The target is subunit IIA of a PTS sugar transporter from Streptococcus pneumoniae, and the binder is a 73-residue minibinder.

Target sequence: MNNLSLVLMDISVQNRQEAYKELANQISLLVSEDTEKIEELLYYRERQGSIEVAKGVLLPHCEGNFQHHVLVITRLKSPIREWSKDIQCVDLIIGLAIAVSQDKSCIKTLMRRLADESFINQLKQLTKEELREIIYGNQRYS

Starting binder: SAADEAVDELERRGEVNPDLAARTRHAAKSYPPENIREVVRRGLREGKPAQEILELLWILAILNPPNYRRIFQ

Modelled complex:
């Protein structure tokens, strides 16, 4: 099921606020939504419980009546050293916008892949082209 | 905690990935205890491997925290 748009970024931002603004900008462009609304939804989700899927790896996400899902893989050139009181080092941000009325099979598949720490290591190490192939394509990198 | 009790039970029931177990204890700290227990109980009743139940608990804790829209069952 290919109702998922992928954005790959290798960037530097200094803190959570800058990270969420950039993430919200990318999502809003792809789903034609108000950037400030997306940003608010990301903060709201973080207030509801942990978004840390592995040490230094976050999965901020939101949901809405989007036409498709969006996955934004952000690799930080310099780690964010103080994201929040409880999260002291972030080097990978896996942003996810979930289209609530669309099929979610690809989201379930993504989460099962993220359960495997080797997949998380691949997200940090592979080239952007290799990441597109592993996320959209067959299992030729395992 | 209920998360720790659930992960301990799954570790007793079968082989689980130790890394995912630690990540699940962390992610599910604030997940409602009754929901944690139901995920484990249902998975065991259905005969699912311990690792599969652990993965489901982790997924739910990350995607369906309390007072958030229910994306999955």
């Amino acid at each position: 099921m290919n109702n998922l748009s992928l954005v790959l970024m290798d960037i530097s931002v200094q803190n959570r606020q800058e990270a969420y603004k950039e993430l919200a900008n990318q999502i809003s462009l792809l789903v034609s939504e108000d950037t400030e609304k997306i940003e608010e939804l990301l903060y709201y989700r973080e207030r509801q419980g942990s978004i840390e899927v592995a040490k230094g790896v976050l999965l901020p996400h939101c949901e809405g009546n989007f036409q498709h899902h969006v996955l934004v893989i952000t690799r930080l050139k310099s780690p964010i050293r103080e994201w929040s009181k409880d999260i002291q080092c972030v080097d990978l941000i896996i942003g996810l916008a979930i289209a609530v009325s669309q099929d979610k099979s690809c989201i379930k598949t993504l989460m099962r892949r993220l359960a495997d720490e080797s997949f998380i290591n691949q997200l940090k190490q592979l080239t952007k082209e290799e990441l597109r192939e592993i996320i959209y394509g067959n299992q030729r990198y395992s | 905690s209920a998360a720790d009790e659930a992960v301990d039970e799954l570790e007793r029931r079968g082989e689980v990935n130790p890394d995912l177990a630690a990540r699940t204890r962390h992610a599910a700290k604030s997940y409602p205890p009754e929901n944690i227990r139901e995920v484990v109980r249902r998975g065991l009743r259905e005969g699912k491997p311990a690792q599969e139940i652990l993965e489901l608990l982790w997924i739910l804790a990350i995607l369906n925290p309390p007072n958030y829209r229910r994306i999955f069952q």

The site spans the target's loop around Val53, a strand carrying His61 and Glu63, and a helical stretch from Ile107 to Ala115, with Arg45 on another helix. Every structure and outcome here is a prediction about that interface, not a laboratory measurement. Each design mutates the parent, the best binder so far.

The first design changes asparagine 17 to glutamine and isoleucine 59 to leucine, and ranks lower. Loop position 17 hardly reaches the target, and Leu59 in helix 4 still rests on target Met111. The binder's Tyr68 leaves target His61, but the contacts offer no clear cause.

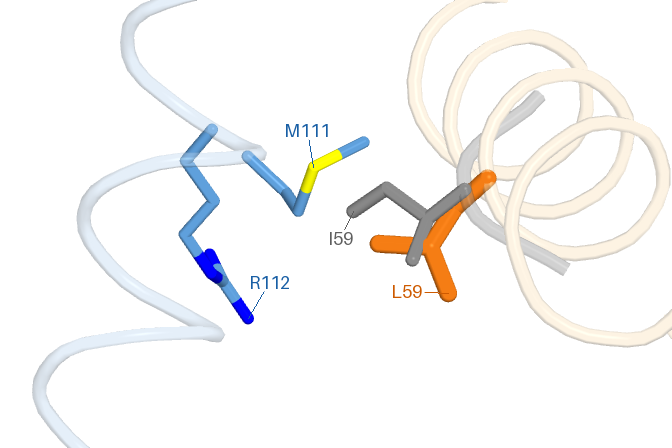
Isoleucine 59 to leucine beside target Met111 and Arg112, with the old side chain gray, the new one orange and the target blue. In every panel, a dashed line is a polar contact in that particular model; the text counts only contacts that most of the models share.

With arginine 23 to glutamine and leucine 63 to phenylalanine, predicted affinity falls sharply. From helix 2, Arg23 hydrogen-bonds to the target backbone at Val53, Leu114 and Ala115, and the shorter glutamine loses those bonds. Phe63 in helix 4 adds target Leu59, Leu96 and Ile98 to its packing, apparently without compensating.

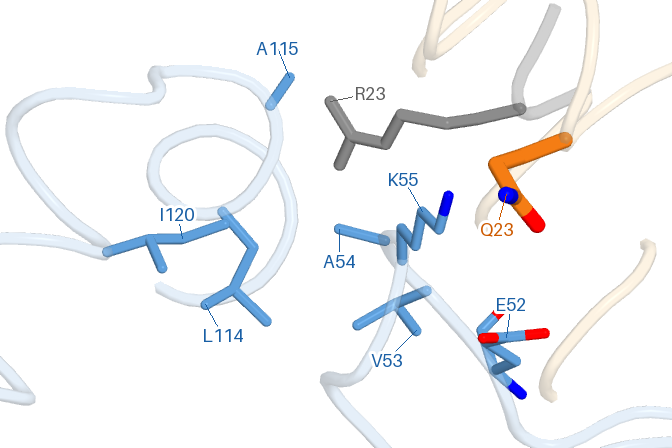
Arginine 23 to glutamine near target Val53, Leu114 and Ala115.

Combining leucine 20 to asparagine, leucine 63 to valine and isoleucine 71 to phenylalanine brings a large predicted loss. Polar Asn20 in helix 2 leaves target Ala115, Val63 trades packing on target His61 for a backbone bond, and Phe71 in helix 5 loses target Glu63. The pose shifts too, so blame is hard to assign.

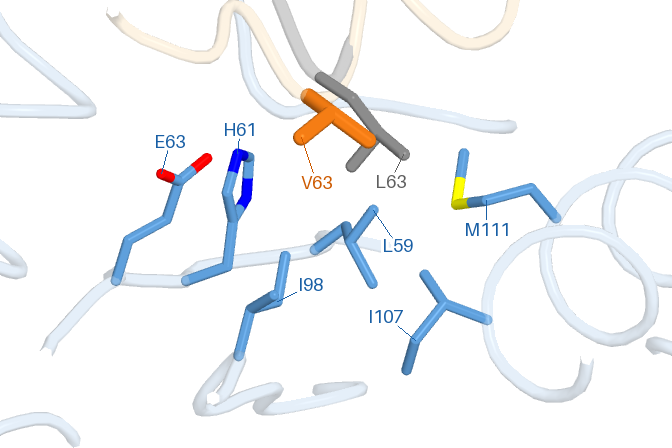
Leucine 63 to valine near target His61 and Met111.

Arginine 23 to methionine with tyrosine 68 to serine ranks far lower. Methionine touches target Ala115 but has no side-chain donor for backbone carbonyls. In helix 5, little Ser68 abandons the ring's packing on target Tyr44, Arg45, His61 and Glu63.

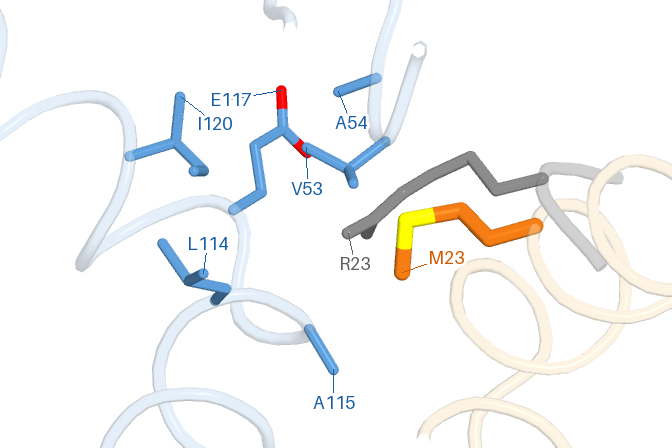
Arginine 23 to methionine near target Val53, Leu114 and Ala115.

Serine 30 to threonine, tryptophan 58 to phenylalanine and asparagine 67 to isoleucine are together predicted to boost binding. Loop residue Thr30 makes no lasting contact. Phe58 in helix 4 keeps target Val53 and Ala115 while releasing Met111 and Leu114, and Ile67 in helix 5 swaps a backbone bond to target Tyr44 for packing on Glu63. The binder repositions, its Arg70 pairing with target Glu63 and its Ile71 reaching target Ile107 and Lys108, which may explain the gain. This becomes the parent.

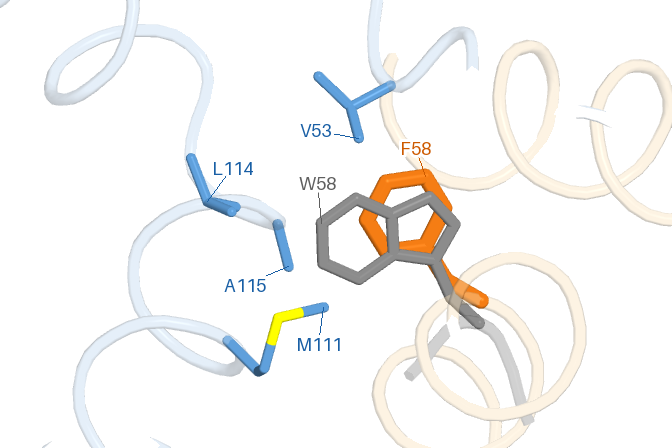
Tryptophan 58 to phenylalanine among target Val53, Met111, Leu114 and Ala115.

Predicted affinity falls steeply with isoleucine 62 to valine and phenylalanine 72 to lysine. Val62 in helix 4 retains most contacts, exchanging target Ile51 for Leu59. The likelier culprit is in helix 5, where Phe72 lay against target Lys108, Met111 and Arg112; lysine scarcely touches that patch and brings a like charge.

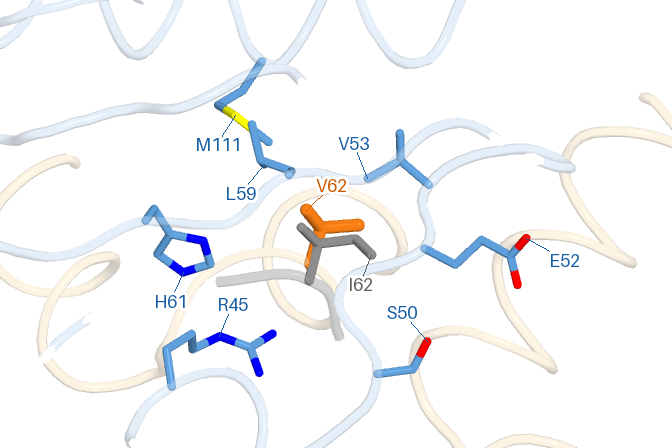
Isoleucine 62 to valine near target Val53, Leu59 and Met111.

Leucine 20 to valine, phenylalanine 58 to valine and asparagine 64 to serine rank far lower. No reliable pose emerges, so new contacts cannot be read. Loop residue Asn64 was marginal, but shrinking both side chains that covered target Ala115 plausibly undermines the fit.

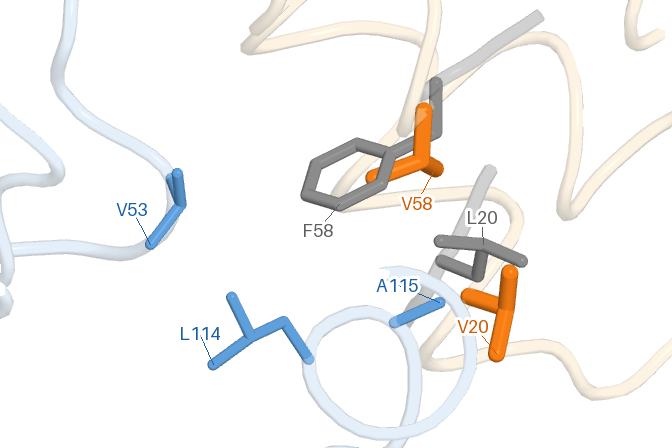
Phenylalanine 58 to valine and leucine 20 to valine, with target Val53, Leu114 and Ala115.

Histidine 26 to arginine with leucine 60 to phenylalanine yields a predicted gain and becomes the parent. Arg26 in helix 2 complements the charge of target Glu52, yet only grazes it here, where histidine made a hydrogen bond. Position 60 in helix 4 has no stable target contact either way. The binder's Asn64 settles on target Arg45, but the gain is largely unexplained.

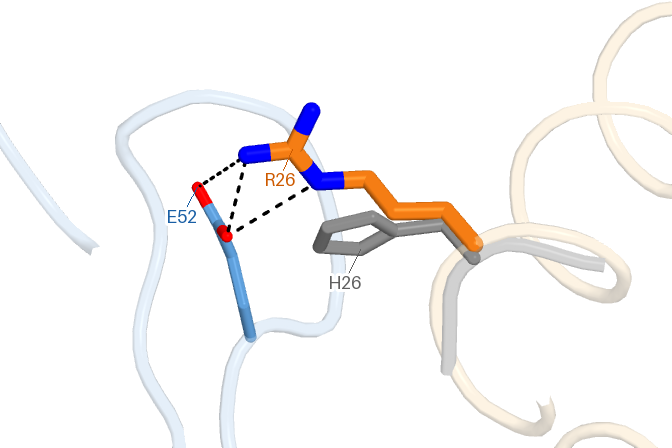
Histidine 26 to arginine beside target Glu52.

Alanine 27 to histidine and asparagine 64 to glutamine are predicted to diminish binding greatly. His27 in helix 2 gains packing on target Ser50 and a bond to the target's Glu52 backbone, while Gln64 stays on target Arg45. However, the binder's Arg23 loses its bond to target Leu114, so the added bulk may displace a more useful contact.

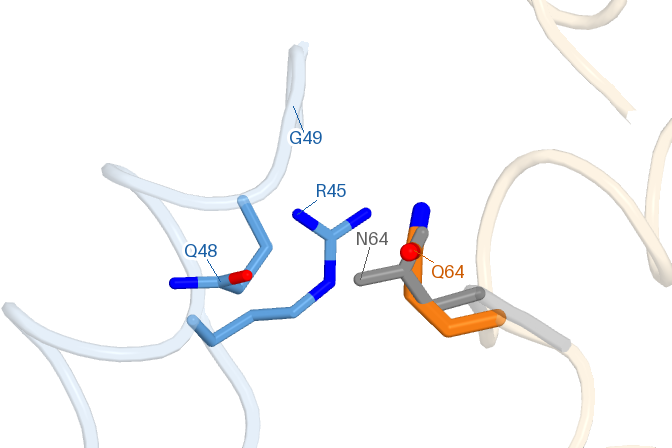
Asparagine 64 to glutamine near target Arg45, Gln48 and Gly49.

A large predicted loss follows leucine 20 to phenylalanine and isoleucine 67 to glutamate. Phe20 still meets target Ala115, though the binder's Phe58 no longer does. Glu67 loses the packing on target Glu63, as might be expected between like charges.

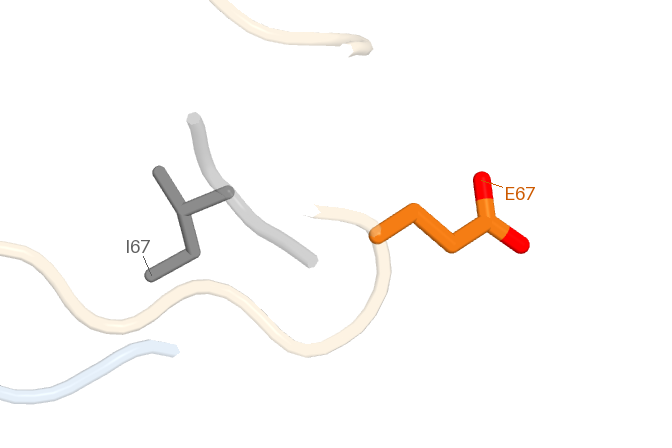
Isoleucine 67 to glutamate, with the old binder laid onto the new pose and no target residue close enough to draw.

Three helix 5 mutations, isoleucine 67 to lysine, arginine 70 to lysine and isoleucine 71 to tryptophan, rank much lower. Lys67 forms a salt bridge with target Glu63, but Lys70 gives up the existing one. Trp71 extends from target Lys108 to Ile98 and Lys104, while the binder's Glu52 loses target Arg112. The contacts single out no cause.

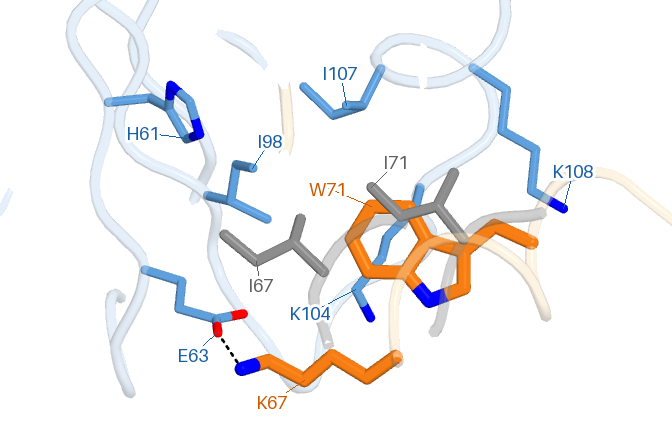
Isoleucine 71 to tryptophan and isoleucine 67 to lysine near target Glu63, Ile98, Lys104 and Lys108.

Predicted affinity falls heavily with arginine 23 to lysine, alanine 27 to leucine and phenylalanine 58 to isoleucine. Lys23 loses arginine's backbone bonds, Leu27 and Ile58 only brush target Val53, and the binder's Leu20 leaves target Ala115. The grip on that end of the target helix seems to come undone.

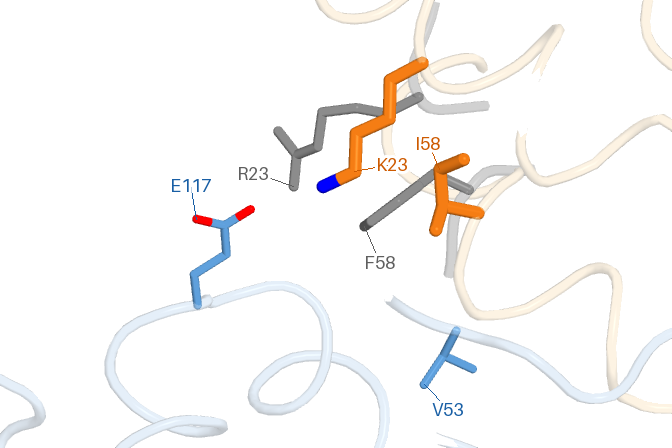
Arginine 23 to lysine and phenylalanine 58 to isoleucine near target Val53 and Glu117, with the old binder laid onto the new pose.

Pairing arginine 23 to lysine with leucine 56 to glutamate also ranks far lower. Both form salt bridges, Lys23 with target Glu117 and Glu56, in helix 4, with target Arg112. The backbone bonds are again missing, which suggests that arginine's broad, flat guanidinium matters beyond its charge.

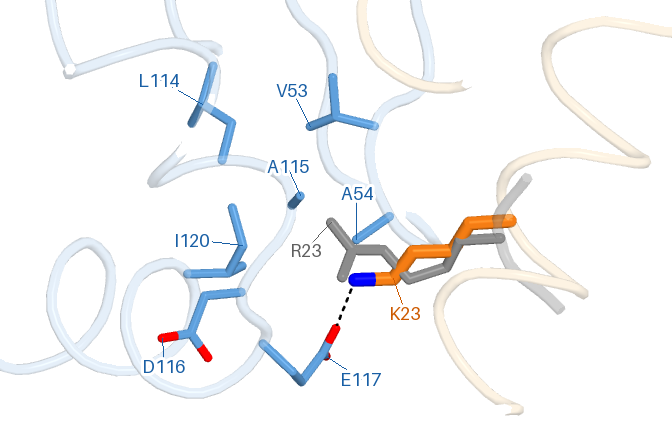
Arginine 23 to lysine near target Ala54, Ala115 and Glu117.

Arginine 23 to histidine, arginine 26 to leucine and leucine 63 to alanine give a large predicted loss. His23 and Leu26 both lean on target Ala54, and Leu26 also on target Glu52, but neither replaces the lost backbone bonds. Ala63 keeps target Met111 and loses His61, probably for lack of reach.

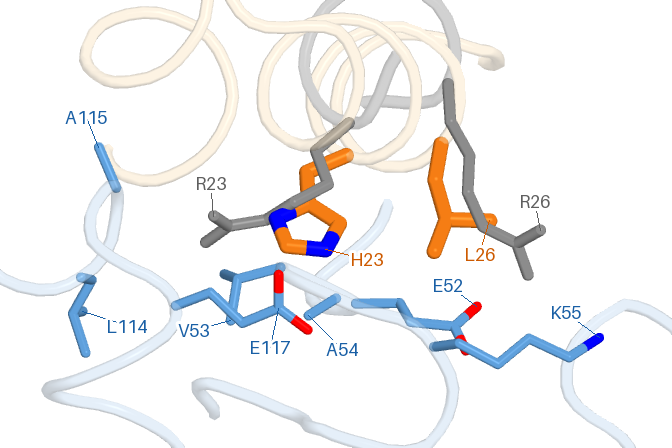
Arginine 23 to histidine and arginine 26 to leucine near target Glu52, Val53 and Ala54.

Changing arginine 23 to tyrosine and isoleucine 71 to phenylalanine is predicted to diminish binding substantially. Tyr23 bonds to the target's Lys55 backbone and lies along that loop, no longer tying it to Leu114 and Ala115. Phe71 adds target Lys104 and Ile107, but its neighbor Phe72 comes off target Met111.

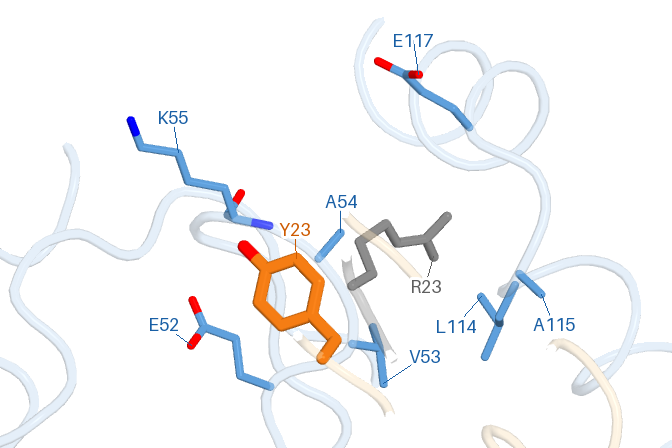
Arginine 23 to tyrosine near target Glu52, Ala54 and Lys55.

Phenylalanine 58 to methionine with isoleucine 67 to tyrosine ranks far lower. The pose moves, Met58 losing target Val53 and Ala115 and Tyr67 losing target Glu63. The binder's Arg42 also ends up unfavorably near target Arg112. A flexible chain may brace position 58 less well than a ring.

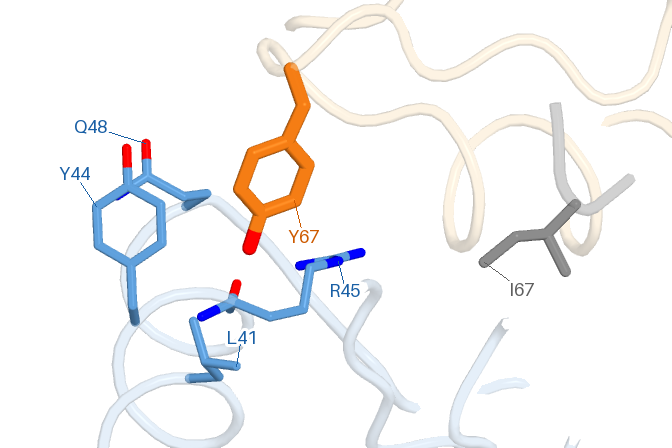
Isoleucine 67 to tyrosine near target Tyr44, Arg45 and Gln48, with the old binder laid onto the new pose.

With tyrosine 31 to glutamine and asparagine 64 to glycine, both in loops, predicted affinity rises. Gln31 sheds tyrosine's glancing contacts, and Gly64 only skims target Arg45. Nearby, the binder's Ala61 gains a backbone bond to target Arg45, and its Leu63 exchanges packing on target His61 for another. Glycine's freedom may let the main chain settle, though its effect is not isolated. This is the new parent.

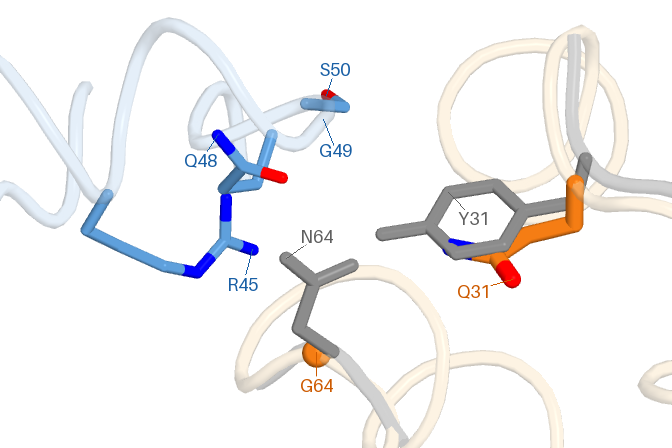
Asparagine 64 to glycine and tyrosine 31 to glutamine near target Arg45, Gln48, Gly49 and Ser50.

Arginine 23 to valine and glutamate 55 to phenylalanine produce a steep predicted loss. Valine is short and nonpolar, and the backbone bonds vanish. Phe55 in helix 4 packs on target Met111, Arg112 and Ala115 but forfeits glutamate's salt bridge to Arg112.

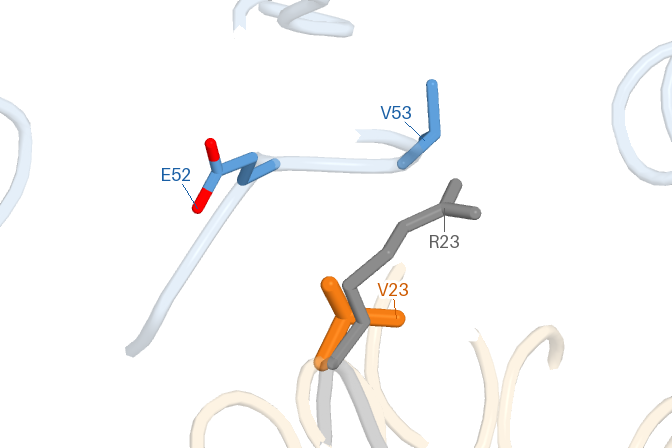
Arginine 23 to valine near target Glu52 and Val53, with the old binder laid onto the new pose.

Alanine 27 to asparagine with phenylalanine 72 to leucine ranks much lower. Asn27 bonds to the target's Glu52 backbone, but Leu72 holds only target Lys108 and loses Met111, which seems to need the ring's reach. The binder's Glu55 salt bridge and Ala61 backbone bond also go.

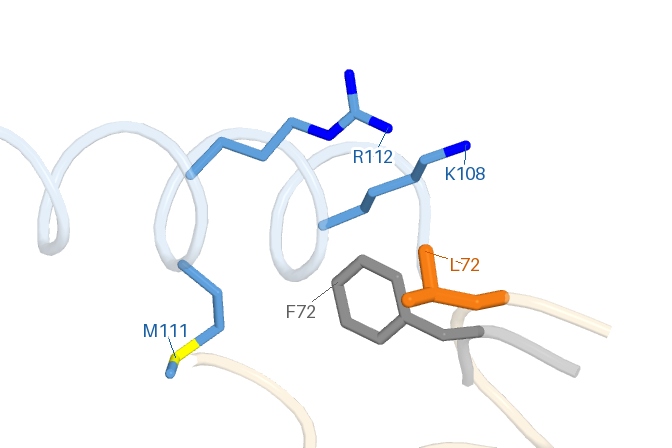
Phenylalanine 72 to leucine near target Lys108, Met111 and Arg112.

The best design is therefore the parent that introduced Gln31 and Gly64, carrying Arg26, Thr30, Phe58, Phe60 and Ile67 forward from earlier. It ranks far higher than the start, with a confidently predicted interface in which Arg26 now forms a salt bridge with target Glu52.

Final binder: SAADEAVDELERRGEVNPDLAARTRRAAKTQPPENIREVVRRGLREGKPAQEILELLFIFAILGPPIYRRIFQ

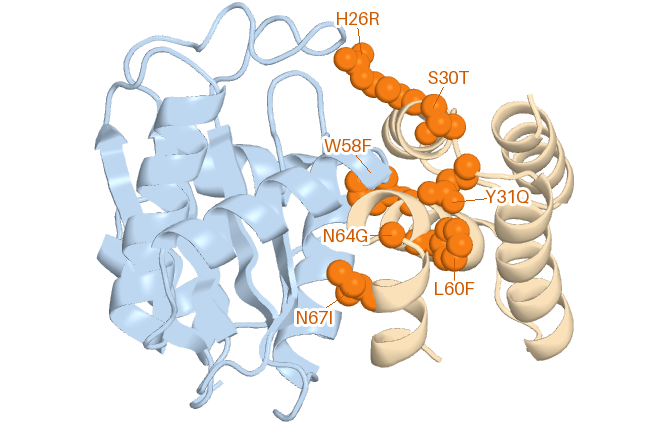
The final complex, target pale blue and binder pale orange, with side chains that differ from the start as orange spheres.

Because mutations always came in groups, the lessons for single positions are inferences. The predictions favor arginine at binder position 23, bonding to the target backbone at Val53, Leu114 and Ala115; every design replacing it ranks far lower. They favor hydrophobic cover of target Val53, Met111 and Ala115 by the binder's Leu20, Phe58, Ile59, Ile62, Leu63 and Phe72, with Ile67 on target Glu63 and Ile71 on target Ile98, Lys104 and Lys108. Glycine at 64 accompanies backbone bonds from binder residues 61 to 63 to target Arg45 and His61. Around this core, the favored charges are binder Arg26 and Arg70 against target Glu52 and Glu63, and binder Glu52 and Glu55 against target Arg112.

The predictions argue against enlarging the binder's Ala27, removing the rings at 58 and 72, placing aromatics at 71 or charges at 67, and trading Arg23's backbone bonds for extra packing or salt bridges.